Q: The target is a helix-turn-helix domain-containing protein from Gammaproteobacteria.

Target sequence: MAVSIGMRKAYVYESLPATAKVLMDLLQMHWHNERPVAYGVREAAEKIGCNRNTACKAFKILQERGFINCANESLFNSKTGSKTREWRLTWMPFDYKNPSHKWEKWQPEK

Starting nanobody sequence: QVQLQESGGGLVQAGGSLRLSCAASGSVTSNDYMGWYRQAPGKQREFVAISKPLGVDYAGSVKGRFTISRDNAKNTVYLQMNSLEPEDTAVYYCNVNILPIHYWGQGTQVTVSA

In silico complex, binder last:
Amino acid sequence: MAVSIGMRKAYVYESLPATAKVLMDLLQMHWHNERPVAYGVREAAEKIGCNRNTACKAFKILQERGFINCANESLFNSKTGSKTREWRLTWMPFDYKNPSHKWEKWQPEK
Amino acid sequence: QVQLQESGGGLVQAGGSLRLSCAASGSVTSNDYMGWYRQAPGKQREFVAISKPLGVDYAGSVKGRFTISRDNAKNTVYLQMNSLEPEDTAVYYCNVNILPIHYWGQGTQVTVSA
């Protein structure tokens, strides 16, 4: 019996650490169609109730699995020292673009 | 285990109005995002409007003309479409987003004649 696409989607999300799942909720609460979500590690740690290293790992896991993309990567090298990063939430529409399917295709390393 | 029942589509002349409704049942709660997408012939489905727990958001092409509202007691979302243009002609789909999954209705046809 072939594994359904729905079972793979459930695994990608459900296998996230609880902190990353909470972070997804926090990011979605700030979602806007016309602007990326500005949300940083400090704010995330405070709202999740965890230390900054744990919050940072939550962002990294979401990015690795394709749930979020950094919307201002072109500015990272010159201006990001003091700026909160901005994120595209790939399961949500953005700027007339439909949700992406990148997170649905994520697979753990062999 | 999410069921969406859409209604309110039809034929209307340019400048006219229509109101779409979508009732959700099953595991949908007031914290889930409900909204509308549309698909014109030969085009990809596109976002129209969404009702969030803390507000609403719209595609730029419908701002000022369309209004989304929600009755949480009935798990029903409405789309009031005013000042309709022929470019609004499409199948309109109700959508529920239970993070991160999207659930879709069967669609209701809206046709705007010149």

The structures and binding effects discussed here all come from computation, not measurement.

In the first round, does the L99Y variant outperform the starting design at binding?

A: No, it is predicted to underperform by a wide margin. The binder's L99, in the CDR3 loop, rests against target M24, D25 and W91. Tyrosine hydrogen-bonds to target Y13 and D25 but leaves W91. Binder N97 also loses its hydrogen bond to target Q28, and binder I101 its contact with target W103. The bulky ring probably unsettles the loop, and the starting design remains the current lead.

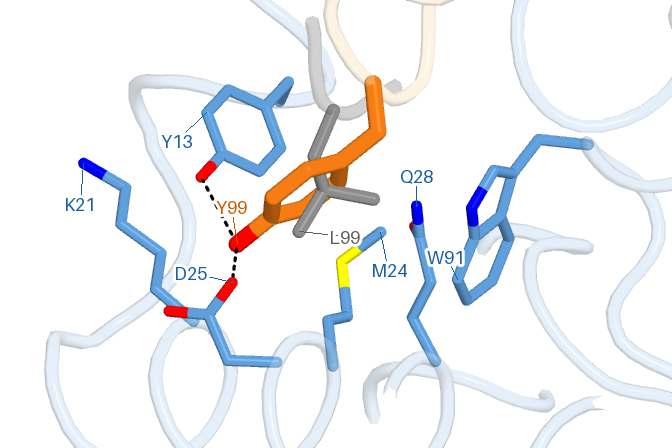
L99Y is shown with the old side chain in gray, the new one in orange, and target residues including Y13, D25 and W91 in blue. Dashes in these pictures mark polar contacts in a single prediction; only those that persist from model to model count as bonds in the text.

Q: How does Y33S with L99Q compare with the current lead in affinity?

A: Its predicted affinity falls short. Binder Y33, in CDR1, hydrogen-bonds to the backbone of target Q28 and lies against Q28 and M92, whereas serine hardly reaches Q28. Glutamine at binder 99 keeps target M24 and W91 and hydrogen-bonds to D25. Some packing appears elsewhere, but the salt bridge from binder K63 to target E34 goes. Either edit could be responsible, and neither is kept.

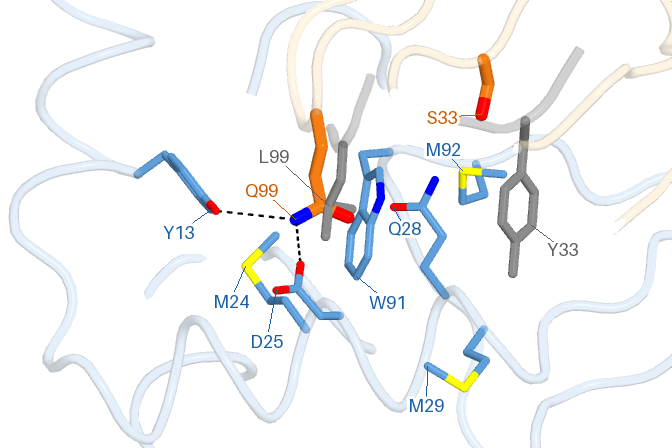
Y33S and L99Q are shown with target D25, Q28, W91 and M92.

Q: How does L54M alter the way the binder recognises the target?

A: Predicted recognition is essentially unchanged. Neither leucine nor methionine makes a lasting target contact from this CDR2 position, which may be why the swap matters so little. The current lead keeps L54.

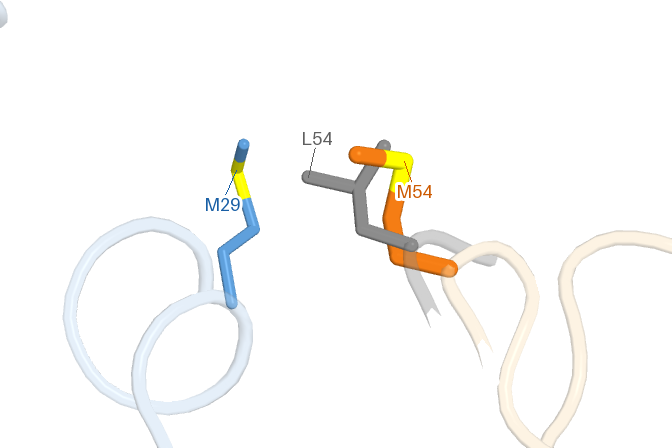
L54M is shown with target M29.

Q: What do Y33M and L99D together do to the strength of the complex?

A: They are predicted to weaken it greatly. Methionine at binder 33 touches target Q28, W31 and M92, but lacks the hydroxyl for tyrosine's hydrogen bond. Aspartate at binder 99 brings a negative charge close to target D25. Repulsion is a plausible cause, though this round cannot separate the edits. Both are dropped.

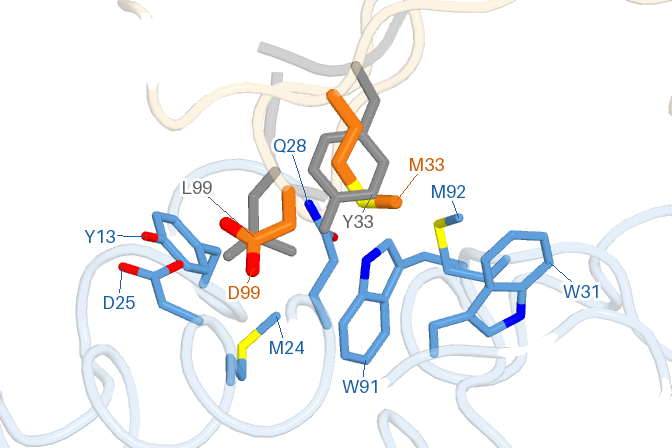
Y33M and L99D are shown with target D25, Q28, W31 and M92.

Q: What consequence should P100R have for target engagement?

A: Probably much weaker engagement. Binder P100, in CDR3, nestles among the target's aromatic Y13, F67, W91 and W103. With arginine, the binder cannot be placed reliably, so its contacts are unknown. A long, charged side chain seems ill suited to a site that holds a compact nonpolar ring. Proline stays.

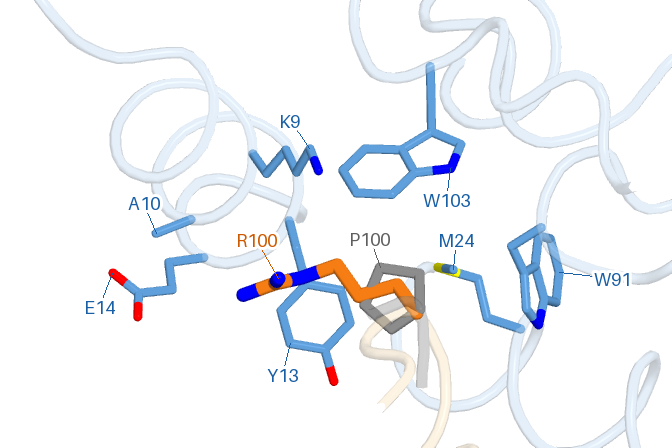
P100R is shown with target Y13, E14, W91 and W103.

Q: Does a variant with both I50S and P100R outperform the current lead?

A: No, its computed binding is far poorer. It replaces binder I50, a CDR2 residue that leans on target W31, as well as the proline, and again no dependable binding geometry emerges. Since P100R alone does much the same, the effect of I50S is unclear. Neither edit carries forward.

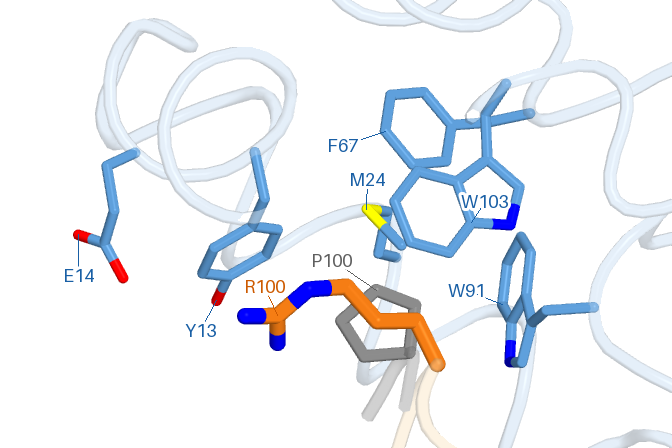
P100R is shown with target Y13, F67, W91 and W103.

Q: How does the affinity of the I101T variant compare?

A: It closely matches the current lead in the predictions. Binder I101, in CDR3, contacts target K9 and W103, while the smaller, more polar threonine only grazes W103. That packing apparently contributes little, but with no gain, I101 is retained.

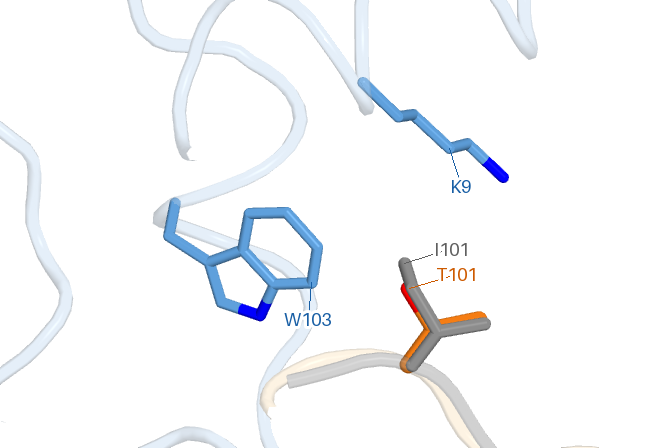
I101T is shown with target K9 and W103.

Q: How does L99D on its own alter recognition?

A: Predicted recognition worsens sharply. Leucine sits against target M24, D25 and W91, but the aspartate variant has no trustworthy placement. This edit is therefore damaging even without Y33M, probably because it removes nonpolar surface and sets one acid beside another. It is discarded.

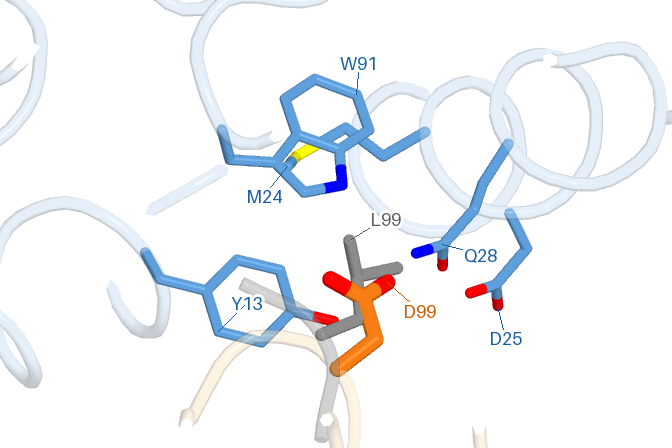
L99D is laid onto the earlier design's pose, with target M24, D25 and W91.

Q: What do Y58N and L99M do to the strength of the complex?

A: They strengthen the modelled complex, and this variant becomes the current lead. Methionine at binder 99 keeps leucine's partners, target M24, D25 and W91, and extends to Y13 and Q28. In CDR2, binder Y58 only brushes target N33 and E34, and asparagine makes no firm contact. Binder Y37 gains contact with target P93, while binder K63 loses its salt bridge and binder N97 its hydrogen bond. Methionine's flexible reach is a plausible explanation, but neither edit is tested alone.

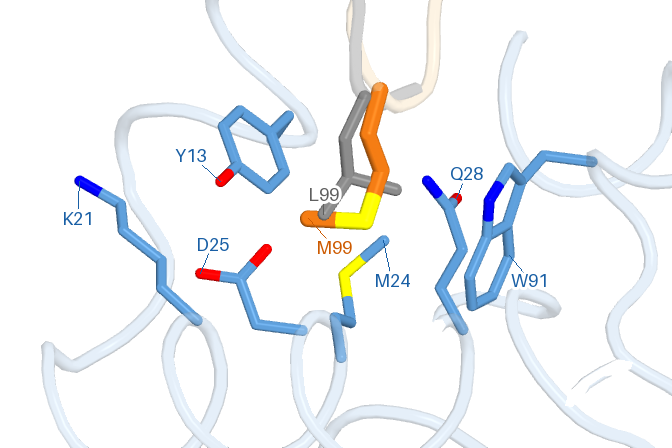
L99M is shown with target Y13, M24, D25, Q28 and W91.

Q: What would N97H mean for target engagement?

A: Probably weaker engagement. In the current lead, binder N97 of CDR3 only skims target Q28, W91 and M92. Histidine hydrogen-bonds to Q28 and settles against the other two, and binder Y37 gains contact with target P99. These added contacts do not explain the decline. The edit is left out.

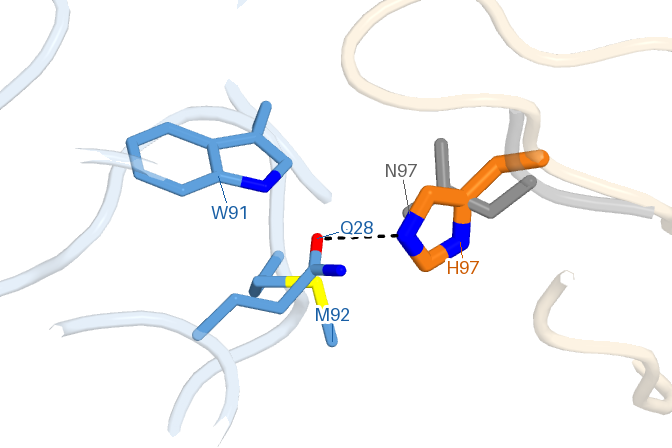
N97H is shown with target Q28, W91 and M92.

Q: Does the N97L variant outperform the current lead at binding?

A: Yes, it is predicted to outperform it. Leucine turns asparagine's glancing approach to target W91 and M92 into proper packing, although binder Y37 loses target P93. Histidine reaches the same pair without benefit, so leucine's shape and nonpolar character probably matter more than contact alone. N97L joins Y58N and L99M in the current lead.

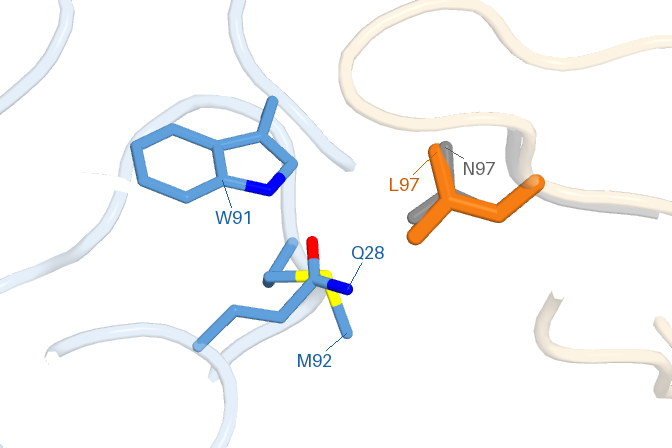
N97L is shown with target Q28, W91 and M92.

Q: How does P100L alter recognition of the target?

A: Recognition is predicted to become much worse. Leucine keeps all of proline's aromatic partners and adds target M24, but neighbouring binder M99 loses target M24, D25 and Q28. Proline restricts the backbone, so it may hold the loop in a shape that positions M99. The current lead keeps it.

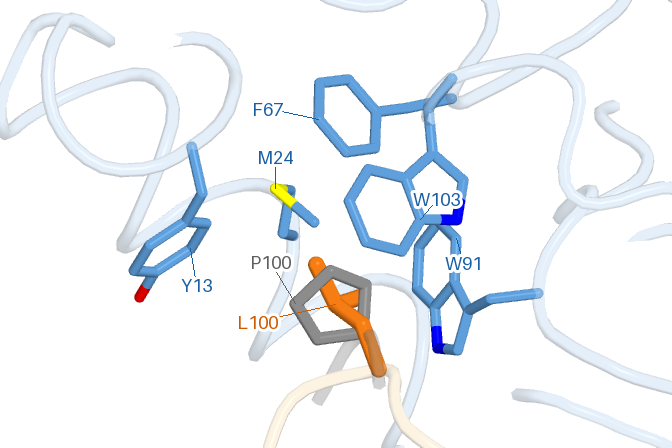
P100L is shown with target Y13, M24, F67, W91 and W103.

Q: What does Y33F do to the strength of the complex?

A: Nothing notable, according to the predictions. Phenylalanine gives up the hydrogen bond to the backbone of target Q28 but still lies against Q28 and M92, and binder L54 picks up target M29. The hydroxyl appears dispensable when the ring remains. Binder Y33 stays.

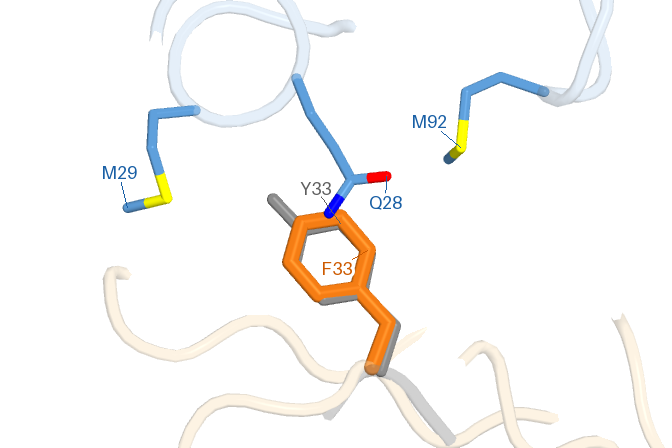
Y33F is shown with target Q28, M29 and M92.

Q: What is the expected consequence of N58P for engagement?

A: Probably stronger engagement. Binder N58 at most grazes target N33 and E34, whereas proline rests against target Y96. In the binder's framework, F47 now also meets that tyrosine and forms a backbone-to-backbone hydrogen bond with it. Binder R45 bonds to target N98 through its side chain instead of its backbone, and binder H102 loses target P99. Proline may help seat this face of the nanobody against the target loop. N58P enters the current lead.

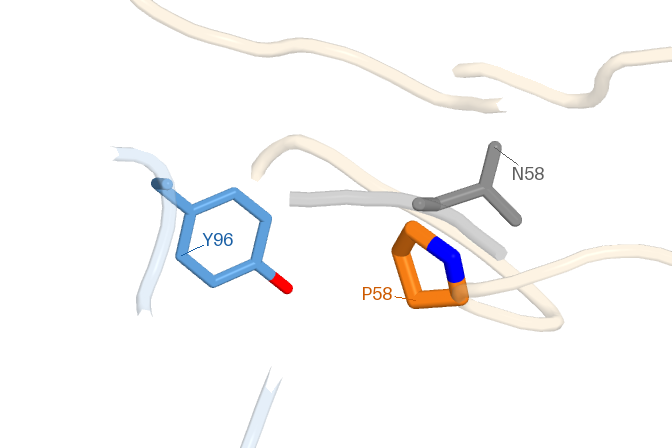
N58P is shown with target Y96.

Q: Does P100I with I101L outperform the current lead?

A: No, its predicted binding is far weaker. Isoleucine at binder 100 keeps target Y13, W91 and W103 but misses F67, and leucine at binder 101 scarcely reaches its partner, target W103. Binder M99 again loses target M24, D25 and Q28. The resemblance to P100L suggests a role for the missing proline, though I101L may contribute. Both are dropped.

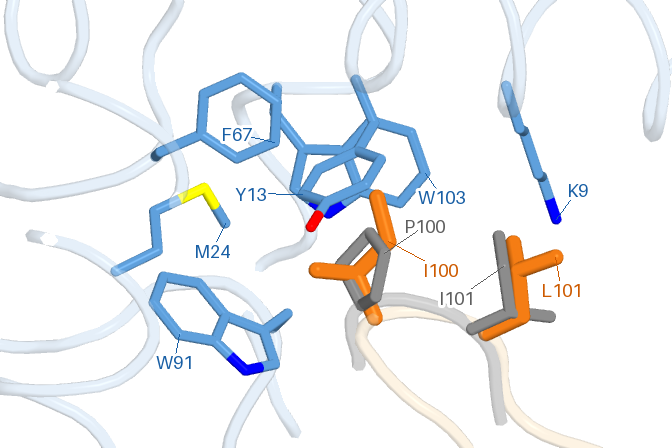
P100I and I101L are shown with target Y13, F67, W91 and W103.

Q: How does D57I with H102T compare in affinity?

A: Its expected affinity falls far short of the current lead's. At binder 57, in CDR2, both aspartate and isoleucine touch target W31. Binder H102, in CDR3, hydrogen-bonds to the backbone of target W91 and contacts target H101; the shorter threonine loses the bond and nearly all of that contact. Hydrogen bonds from binder R45 to target N98 and from binder F47 to target Y96 also disappear. The loss cannot be assigned to one edit, and neither is kept.

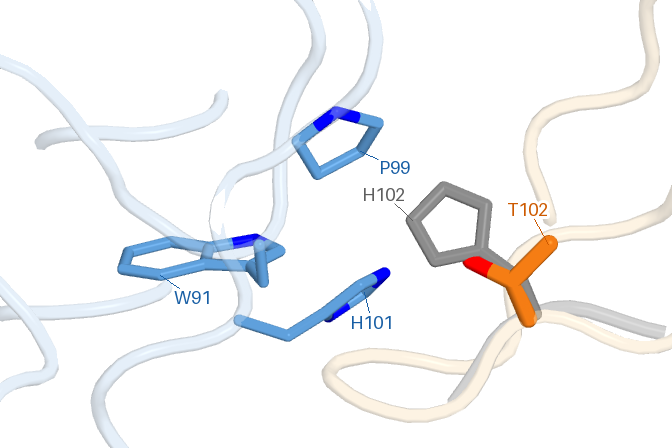
H102T is shown with target W91, P99 and H101.

Q: Which design comes out best overall?

A: The one carrying Y58P, N97L and L99M relative to the start. It is predicted to bind far better than the starting nanobody, and its interface is modelled with confidence.

Final sequence: QVQLQESGGGLVQAGGSLRLSCAASGSVTSNDYMGWYRQAPGKQREFVAISKPLGVDPAGSVKGRFTISRDNAKNTVYLQMNSLEPEDTAVYYCNVLIMPIHYWGQGTQVTVSA

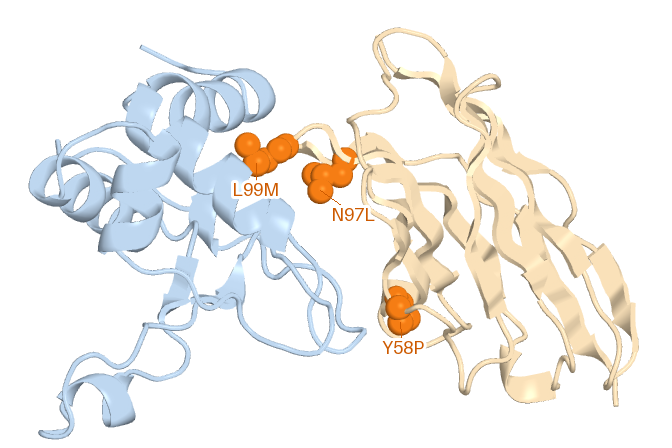
The whole final complex is shown with the target in pale blue, the binder in pale orange, and side chains that differ from the start as orange spheres.

Q: What does this target want from a binder?

A: The predictions favor a closely fitting, nonpolar stretch of CDR3 around target W91. That means leucine at binder 97 against target W91 and M92, and proline at binder 100 among target Y13, F67, W91 and W103. Between them, binder 99 appears to suit a nonaromatic hydrophobic side chain, though methionine's gain is seen only alongside another edit.

They also favor proline at binder 58, which joins binder F47 against target Y96. The best design keeps binder F47, I50, K52 and D57 around target W31, along with hydrogen bonds from binder R45 to target N98 and from binder H102 to the backbone of target W91. Tyrosine or phenylalanine serves at binder 33, and L54M and I101T are tolerated.

The predictions disfavor replacing binder P100, putting aspartate or tyrosine at binder 99, using histidine at binder 97, and combining D57I with H102T. Added hydrogen bonds do not ensure better predicted binding here; the favored designs extend nonpolar packing while keeping the CDR3 loop seated.